# Reading the interface of a Streptomyces DUF3558 minibinder

An arginine on a loop of the target offers a binder two kinds of chemistry: a charged tip and a long stem to pack against. It belongs to a DUF3558 domain-containing protein from Streptomyces, approached here by a 64-residue minibinder. Every structure and binding effect below is a computed prediction, not a measurement.

Target sequence: MYRGPRTTALSAVVLVASLSACGGSEGYTVPQEVCGRKIDPGLLRPLLPEGEKFEAEVTPIGDDMTRCLLSVDGRTELGIREYRDGGEIDAMKFAAENPSRFVNPKKASFGADTVVSDGMALSVNPCTYQGKEGHYILDVSVERFDVSEPDGWREELERFAEAYLPVGMEETGCEE

Starting binder: MSSLKEHLALQDRVIEAVLSGVPGVTPEDRGAAKRFVDSTAPDFSEESYRAAAERFAEELRRRR

This is the structural model for those sequences.
């Protein structure tokens, strides 16, 4: 039968080929905003694993820190911590003094004083909030507790933190 | 107001106190413990940090 209903097998073949050609699939949509901050989904996606359900949870901690935890399938993958006034810190010196938190720290060229390590980016920036001088501190950390990707996160972490920093400062209320 | 240094120093003291009772802790385990505590504790209190650190220590003992 030339025109049988099974001639739609061409569509099925195309679908199979498309599925086999695709690499990873996150199985969820990476949003354009997390925890009240616009983000670039293309910069966030490489920091997240495959899965079915993405969640962002924002928690105010104390008077001056906002913790944004990004989870996939109930596992926390990335933490974004913003200190409205985290104190005056020399980022590279702080990293050198805390080797268990900062693995292979190096200065980065964005922000006022930024260090990027193999699982954490910390950026310390002058911030005047409602007329009071202080320092906004951004901490972007990979929260996987059994990190298995030895060098797949550093560049992606740096690019994400660089794009996030001006948005985080603006939404926090830092004056120029 | 708490600074970044103050709250991390408290975490570090609590984590070391808890991990001192766990054999074979590596530098990588200490880093992971700090990330776990900082992601799990619901506030800056020592009690919350200890509860989170003890949960991590249980996982380390299970893996050993």

That arginine is Arg101. The binder's first helix lies against it and the target's Tyr83, Ile89 and Phe94, while the second reaches Arg81 and Phe145. Each mutant is built on, and compared with, the best design so far, called the baseline. Swaps always name binder residues.

## 1. Asp12→Tyr + Ser39→Lys

Problem: What does Asp12→Tyr + Ser39→Lys do, with one swap in each helix?

Solution: The pair is predicted to be very harmful, and neither new residue can be placed reliably. Asp12 loses its salt bridge to the target's Arg101, and lysine replaces a serine that hydrogen-bonds to Arg81 and Glu143. Either could be responsible.

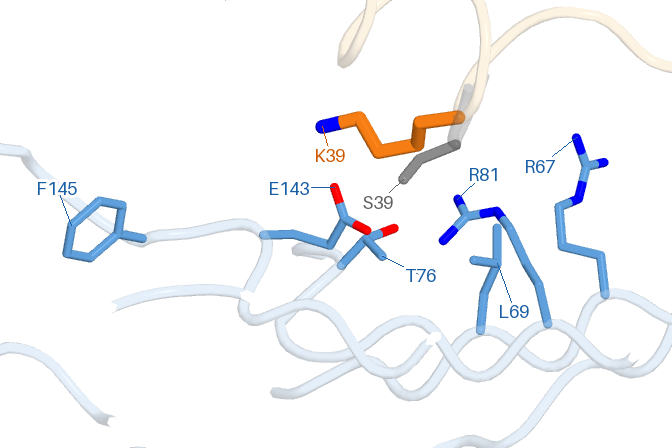
Ser39→Lys near the target's Arg67, Arg81 and Glu143, with the old side chain gray, the new one orange and target residues blue. Only one of the repeated predictions is pictured each time, with dashes for its possible hydrogen bonds; the text follows the consensus of the predictions, so the two can differ.

## 2. Phe36→His

Problem: Does Phe36→His, in the second helix, matter?

Solution: It is predicted to be harmless, and the baseline stays. Phenylalanine rests against the target's Phe145, whereas histidine finds no lasting partner, suggesting that this ring contact contributes little.

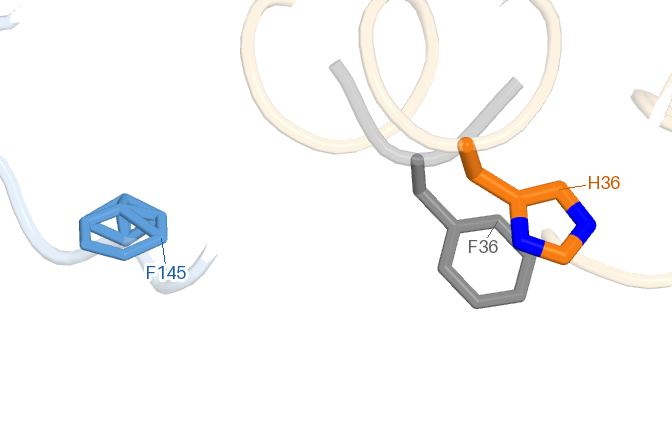
Phe36→His beside the target's Phe145.

## 3. Lys34→Phe

Problem: How does the second helix take Lys34→Phe?

Solution: The modelled interface deteriorates. Phenylalanine still touches the target's Ser100 and Arg101 and removes a positive charge near that arginine, but gives up the hydrogen bond to Ser100. The rigid ring may fit too poorly to compensate.

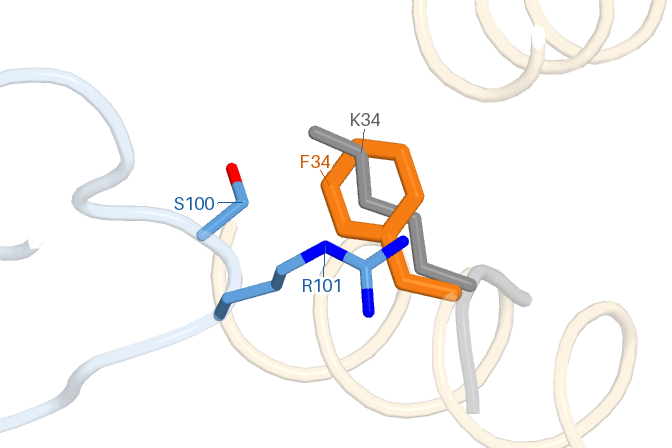
Lys34→Phe with the target's Ser100 and Arg101.

## 4. Ala32→Leu

Problem: What comes of enlarging a second-helix residue with Ala32→Leu?

Solution: This swap is expected to reduce affinity. Leucine packs against the target's Phe145, which alanine only grazes, while the binder's Leu4 shifts its backbone hydrogen bond from Gly86 to Asp85. These contacts do not explain the loss.

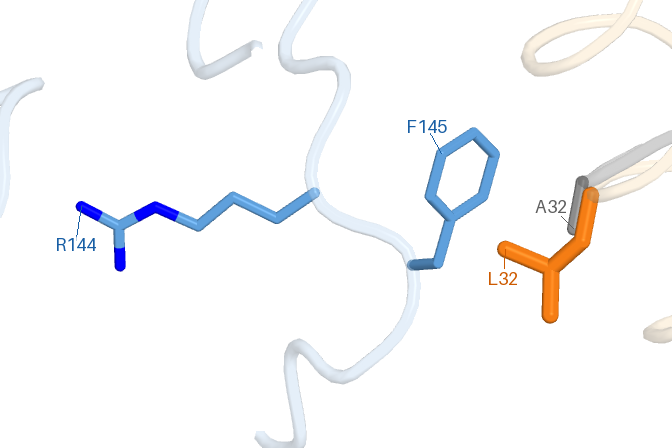
Ala32→Leu near the target's Arg144 and Phe145.

## 5. Leu8→Phe

Problem: What happens in the first helix with Leu8→Phe?

Solution: The modelled interface improves, and this mutant becomes the baseline. The ring keeps leucine's contacts with the target's Phe94 and Arg101 and also reaches Met120, plausibly filling the space between them better. The binder's Ser2 and Ser3 gain hydrogen bonds to Asp85 and Asp64, respectively.

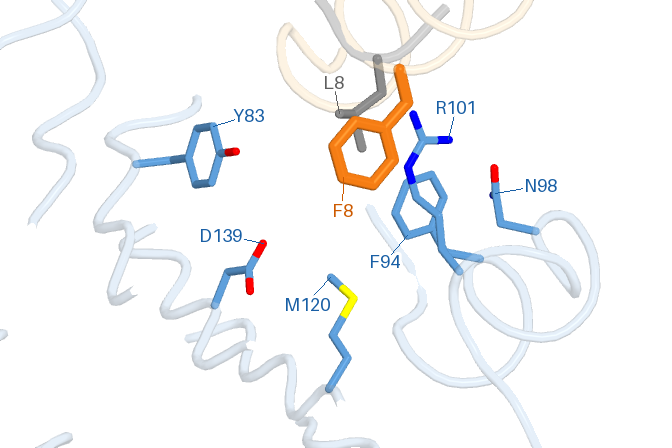
Leu8→Phe among the target's Phe94, Arg101 and Met120.

## 6. Leu4→Ile + Pro42→Glu

Problem: How does Leu4→Ile + Pro42→Glu, in the first helix and a loop, compare?

Solution: The combination is predicted to be harmful. Isoleucine retains the packing against the target's Tyr83, Ile89, Phe94 and Ile137, but binder positions 2 to 4 lose hydrogen bonds to Asp85. Glutamate, like proline, merely brushes the target's Ile61. This mutant cannot separate the two effects.

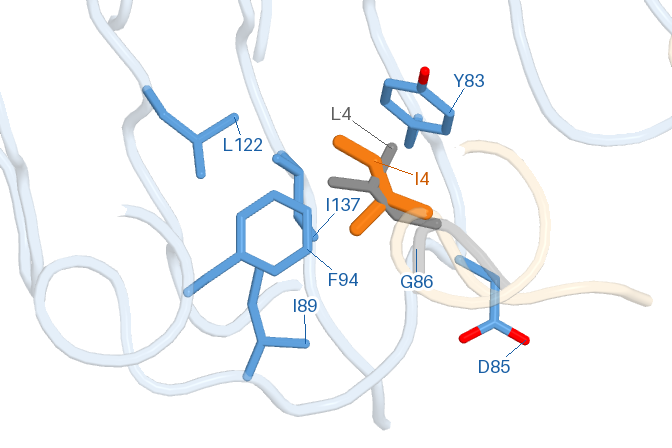
Leu4→Ile with the target's Tyr83, Asp85, Ile89, Phe94 and Ile137.

## 7. Ser2→His + Arg35→Trp

Problem: What follows from Ser2→His + Arg35→Trp, near the N-terminus and in the second helix?

Solution: Affinity is expected to fall sharply. Tryptophan packs against the target's Glu143 and Phe145, which arginine only skims. Histidine, however, loses serine's hydrogen bond to Asp85, and the binder's Ser3 lets go of Asp64 and Asp85. A loosened N-terminus may contribute, though neither swap is isolated.

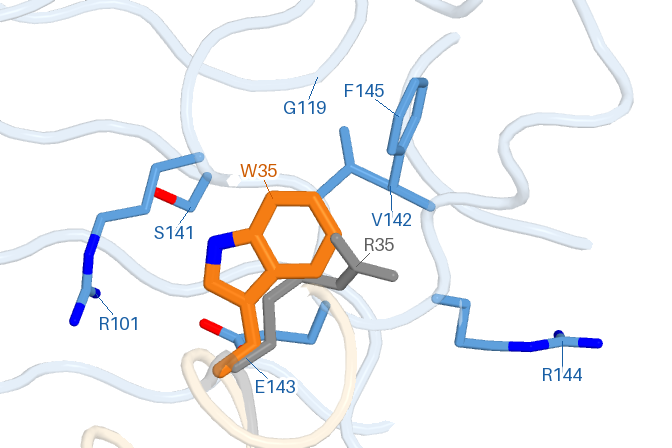
Arg35→Trp near the target's Glu143 and Phe145.

## 8. Lys5→Val + Asp38→Tyr

Problem: Where does Lys5→Val + Asp38→Tyr, one swap per helix, leave the design?

Solution: The modelled interface deteriorates. Valine keeps lysine's contact with the target's Phe94 but misses Ile89. Tyrosine reaches Met120 and hydrogen-bonds to Tyr83 and Asp139, yet forfeits aspartate's salt bridge to Arg81 and backbone bond to Arg67. Together, the losses apparently outweigh the gains.

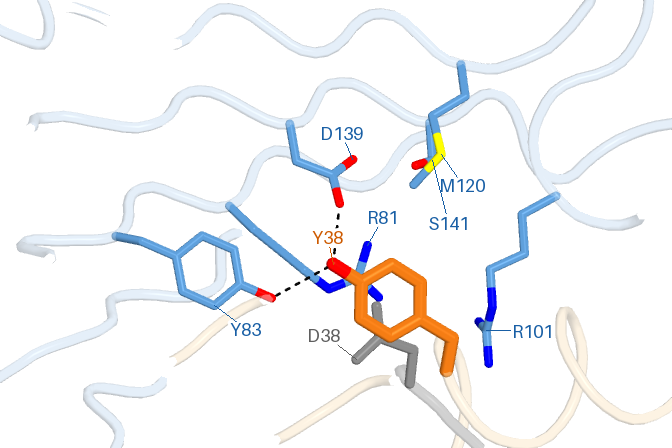
Asp38→Tyr with the target's Arg81, Tyr83, Met120 and Asp139.

## 9. Ala32→Val + Asp38→Glu

Problem: What about Ala32→Val + Asp38→Glu, both in the second helix?

Solution: These swaps are expected to reduce affinity. Valine adds packing against the target's Phe145, while the longer acid pairs with Arg101 instead of Arg81. The original pairing may matter, but enlarging Ala32 is already unfavorable with leucine, so the cause is uncertain.

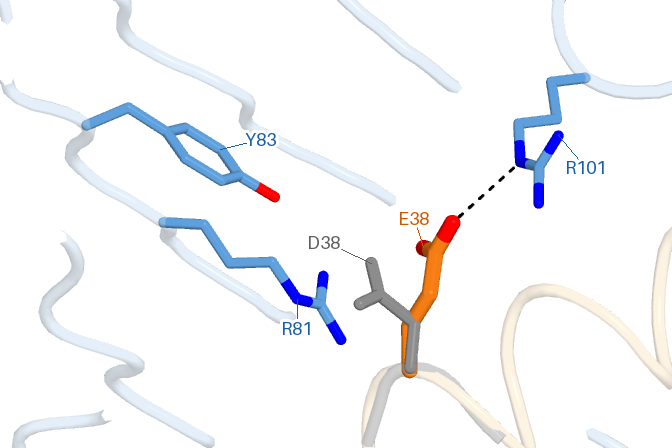
Asp38→Glu with the target's Arg81, Tyr83 and Arg101.

## 10. Leu4→Ile

Problem: What does Leu4→Ile do alone?

Solution: It is predicted to be harmless, leaving the baseline in place. Isoleucine holds the target's Tyr83, Phe94 and Ile137 while losing Ile89 and the backbone bond to Asp85. This points to Pro42→Glu, alone or in combination, as the liability in mutant 6.

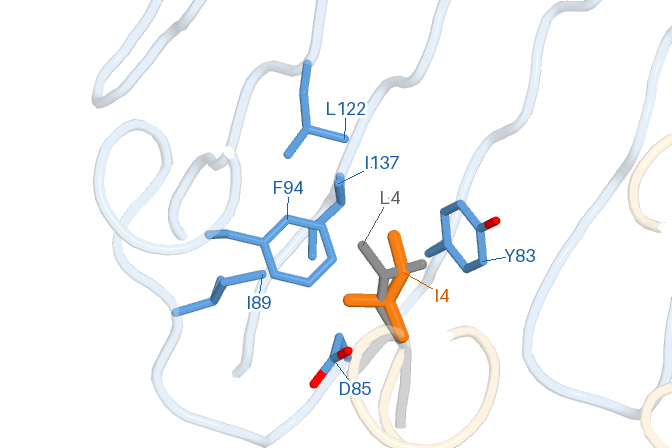
Leu4→Ile beside the target's Tyr83, Phe94 and Ile137.

## 11. Ser39→Gln + Phe44→Pro

Problem: How does Ser39→Gln + Phe44→Pro, in the second helix and following loop, fare?

Solution: The prediction is that it is harmful. Glutamine touches the target's Leu69, Thr76 and Glu143 but lacks serine's hydrogen bonds to Arg81 and Glu143. Proline keeps phenylalanine's contact with Ile61 and loses Met65. Either loss could account for the result.

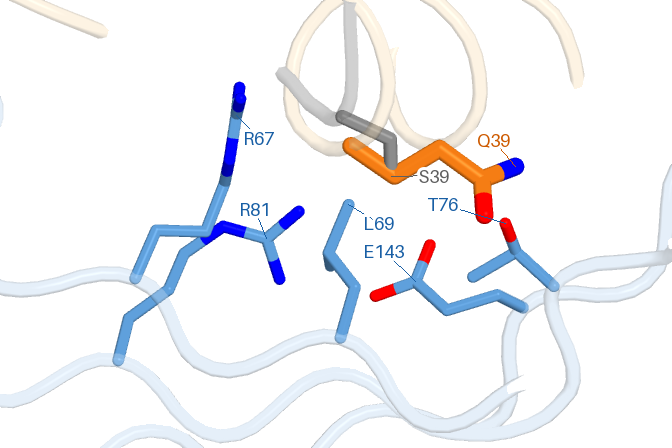
Ser39→Gln among the target's Leu69, Thr76, Arg81 and Glu143.

## 12. Phe8→Glu + Ser39→His

Problem: What is the effect of Phe8→Glu + Ser39→His across the two helices?

Solution: The modelled interface deteriorates severely. Glutamate forms a salt bridge with the target's Arg101, but the binder's Asp12 loses its own, and the ring's packing against Arg101 and Met120 disappears. Histidine touches only Thr76, abandoning serine's hydrogen bonds. Both swaps plausibly contribute.

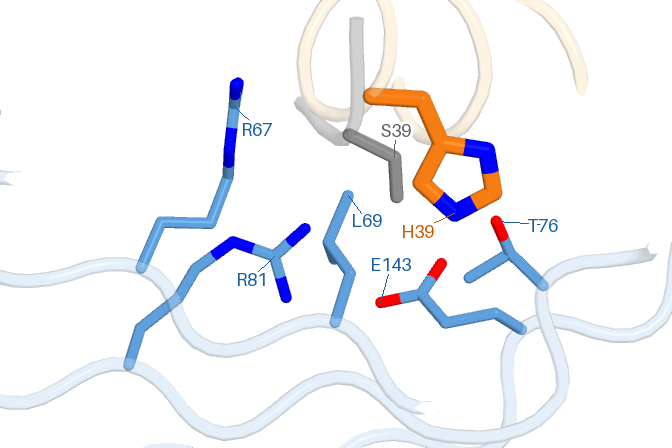
Ser39→His near the target's Arg67, Thr76, Arg81 and Glu143.

## 13. Leu4→Ile + Lys34→Leu

Problem: What results from Leu4→Ile + Lys34→Leu, one in each helix?

Solution: The pair is expected to enhance affinity and becomes the baseline. Ile4 packs as in mutant 10, whose neutral result suggests that Leu34 makes the difference, at least alongside Ile4. Leucine gives up the hydrogen bond to the target's Ser100 but lies against Arg101 without lysine's repelling charge. Phenylalanine also removes that charge, so shape probably matters too. The binder's His7 gains contacts with Ile61, Asp64 and Met65.

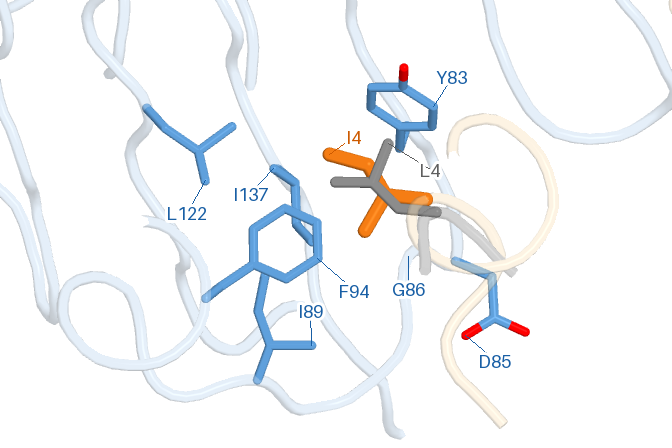
Leu4→Ile with the target's Tyr83, Ile89, Phe94 and Ile137.

## 14. Phe8→Gln

Problem: How does the first helix respond to Phe8→Gln?

Solution: Glutamine is predicted to be harmful. It preserves contacts with the target's Phe94 and Arg101, including a backbone hydrogen bond, but loses Asn98, which the ring touches in this baseline. A flexible polar chain probably covers this surface less well.

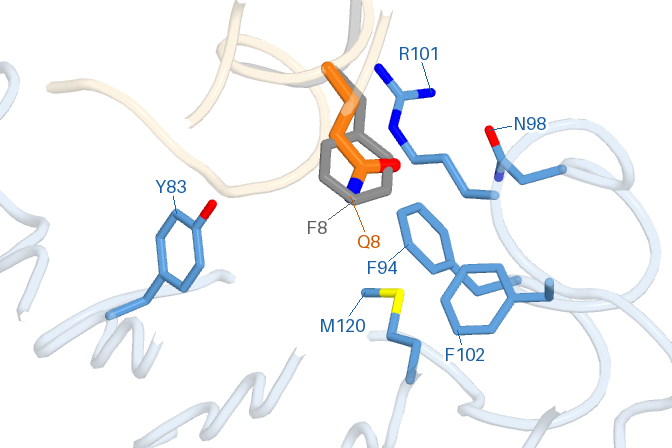
Phe8→Gln among the target's Phe94, Asn98 and Arg101.

## 15. Lys5→Phe

Problem: What does Lys5→Phe do in the same helix?

Solution: It is expected to reduce affinity greatly. The ring adds the target's Ile137 to lysine's contacts with Ile89 and Phe94, but the binder shifts: its Ile4 loses Phe94, and its His7 loses Ile61 and Asp64. The ring seems to displace the helix.

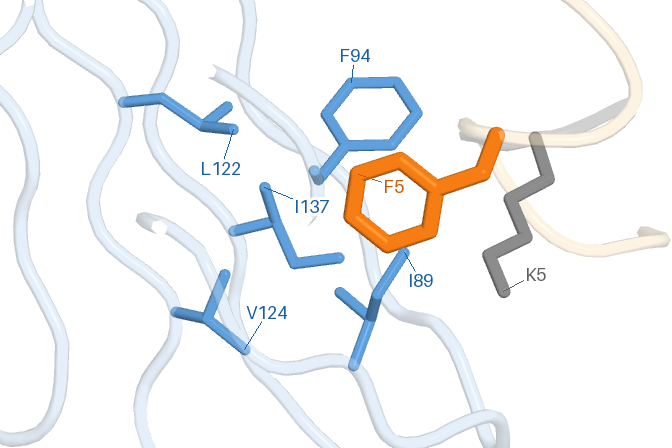
Lys5→Phe against the target's Ile89, Phe94 and Ile137.

## 16. Phe8→Tyr

Problem: What changes when Phe8→Tyr adds a hydroxyl?

Solution: The swap is predicted to be harmless, and Phe8 stays. Tyrosine keeps the contacts with the target's Phe94, Asn98 and Arg101 and adds Phe102 without clear benefit. The shared ring appears to be what counts.

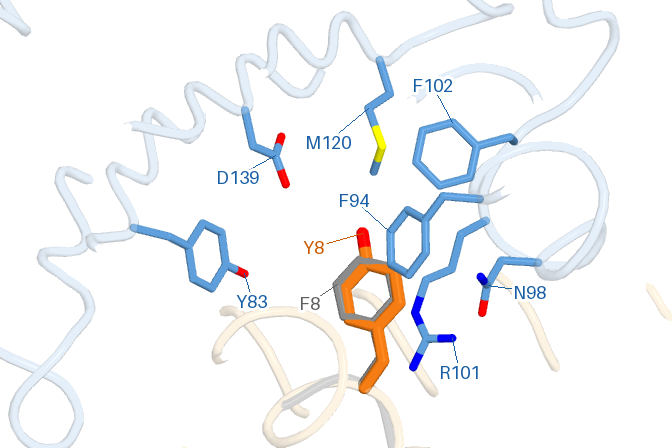
Phe8→Tyr with the target's Phe94, Asn98, Arg101 and Phe102.

## What this target wants

The best design is mutant 13, carrying Leu4→Ile + Leu8→Phe + Lys34→Leu. Its modelled interface is confidently placed and greatly improved over the start.

Final binder: MSSIKEHFALQDRVIEAVLSGVPGVTPEDRGAALRFVDSTAPDFSEESYRAAAERFAEELRRRR

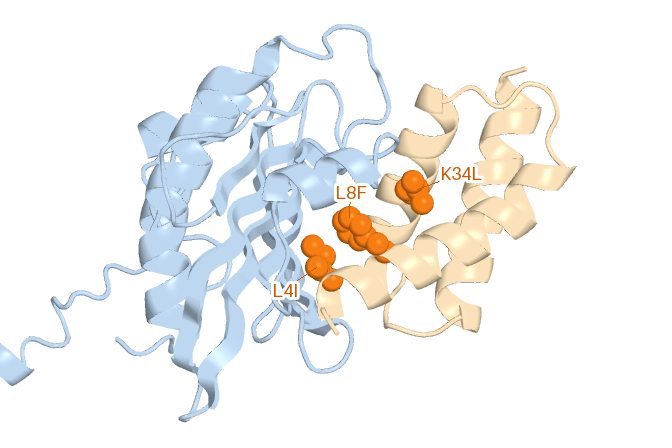
The final complex, with the target pale blue, the binder pale orange and side chains that differ from the start as orange spheres.

In the first helix, the predictions favor leucine or isoleucine at binder position 4, against the target's Tyr83, Phe94 and Ile137, and an aromatic ring at position 8, against Phe94 and Arg101. Arg101 is further met by the binder's hydrogen-bonding Gln11, acidic Asp12 and aliphatic Leu34.

Around the target's Arg81, they favor short polar side chains: the binder's Asp38 for a salt bridge, and Ser39 for hydrogen bonds to Arg81 and Glu143. That advice, like keeping Asp12, is tentative, because these positions change only in double mutants.

The predictions disfavor phenylalanine at binder positions 5 and 34, glutamine in place of the ring at 8, and extra bulk at 32. Added packing against the target's Phe145 brings no predicted gain in any mutant tried.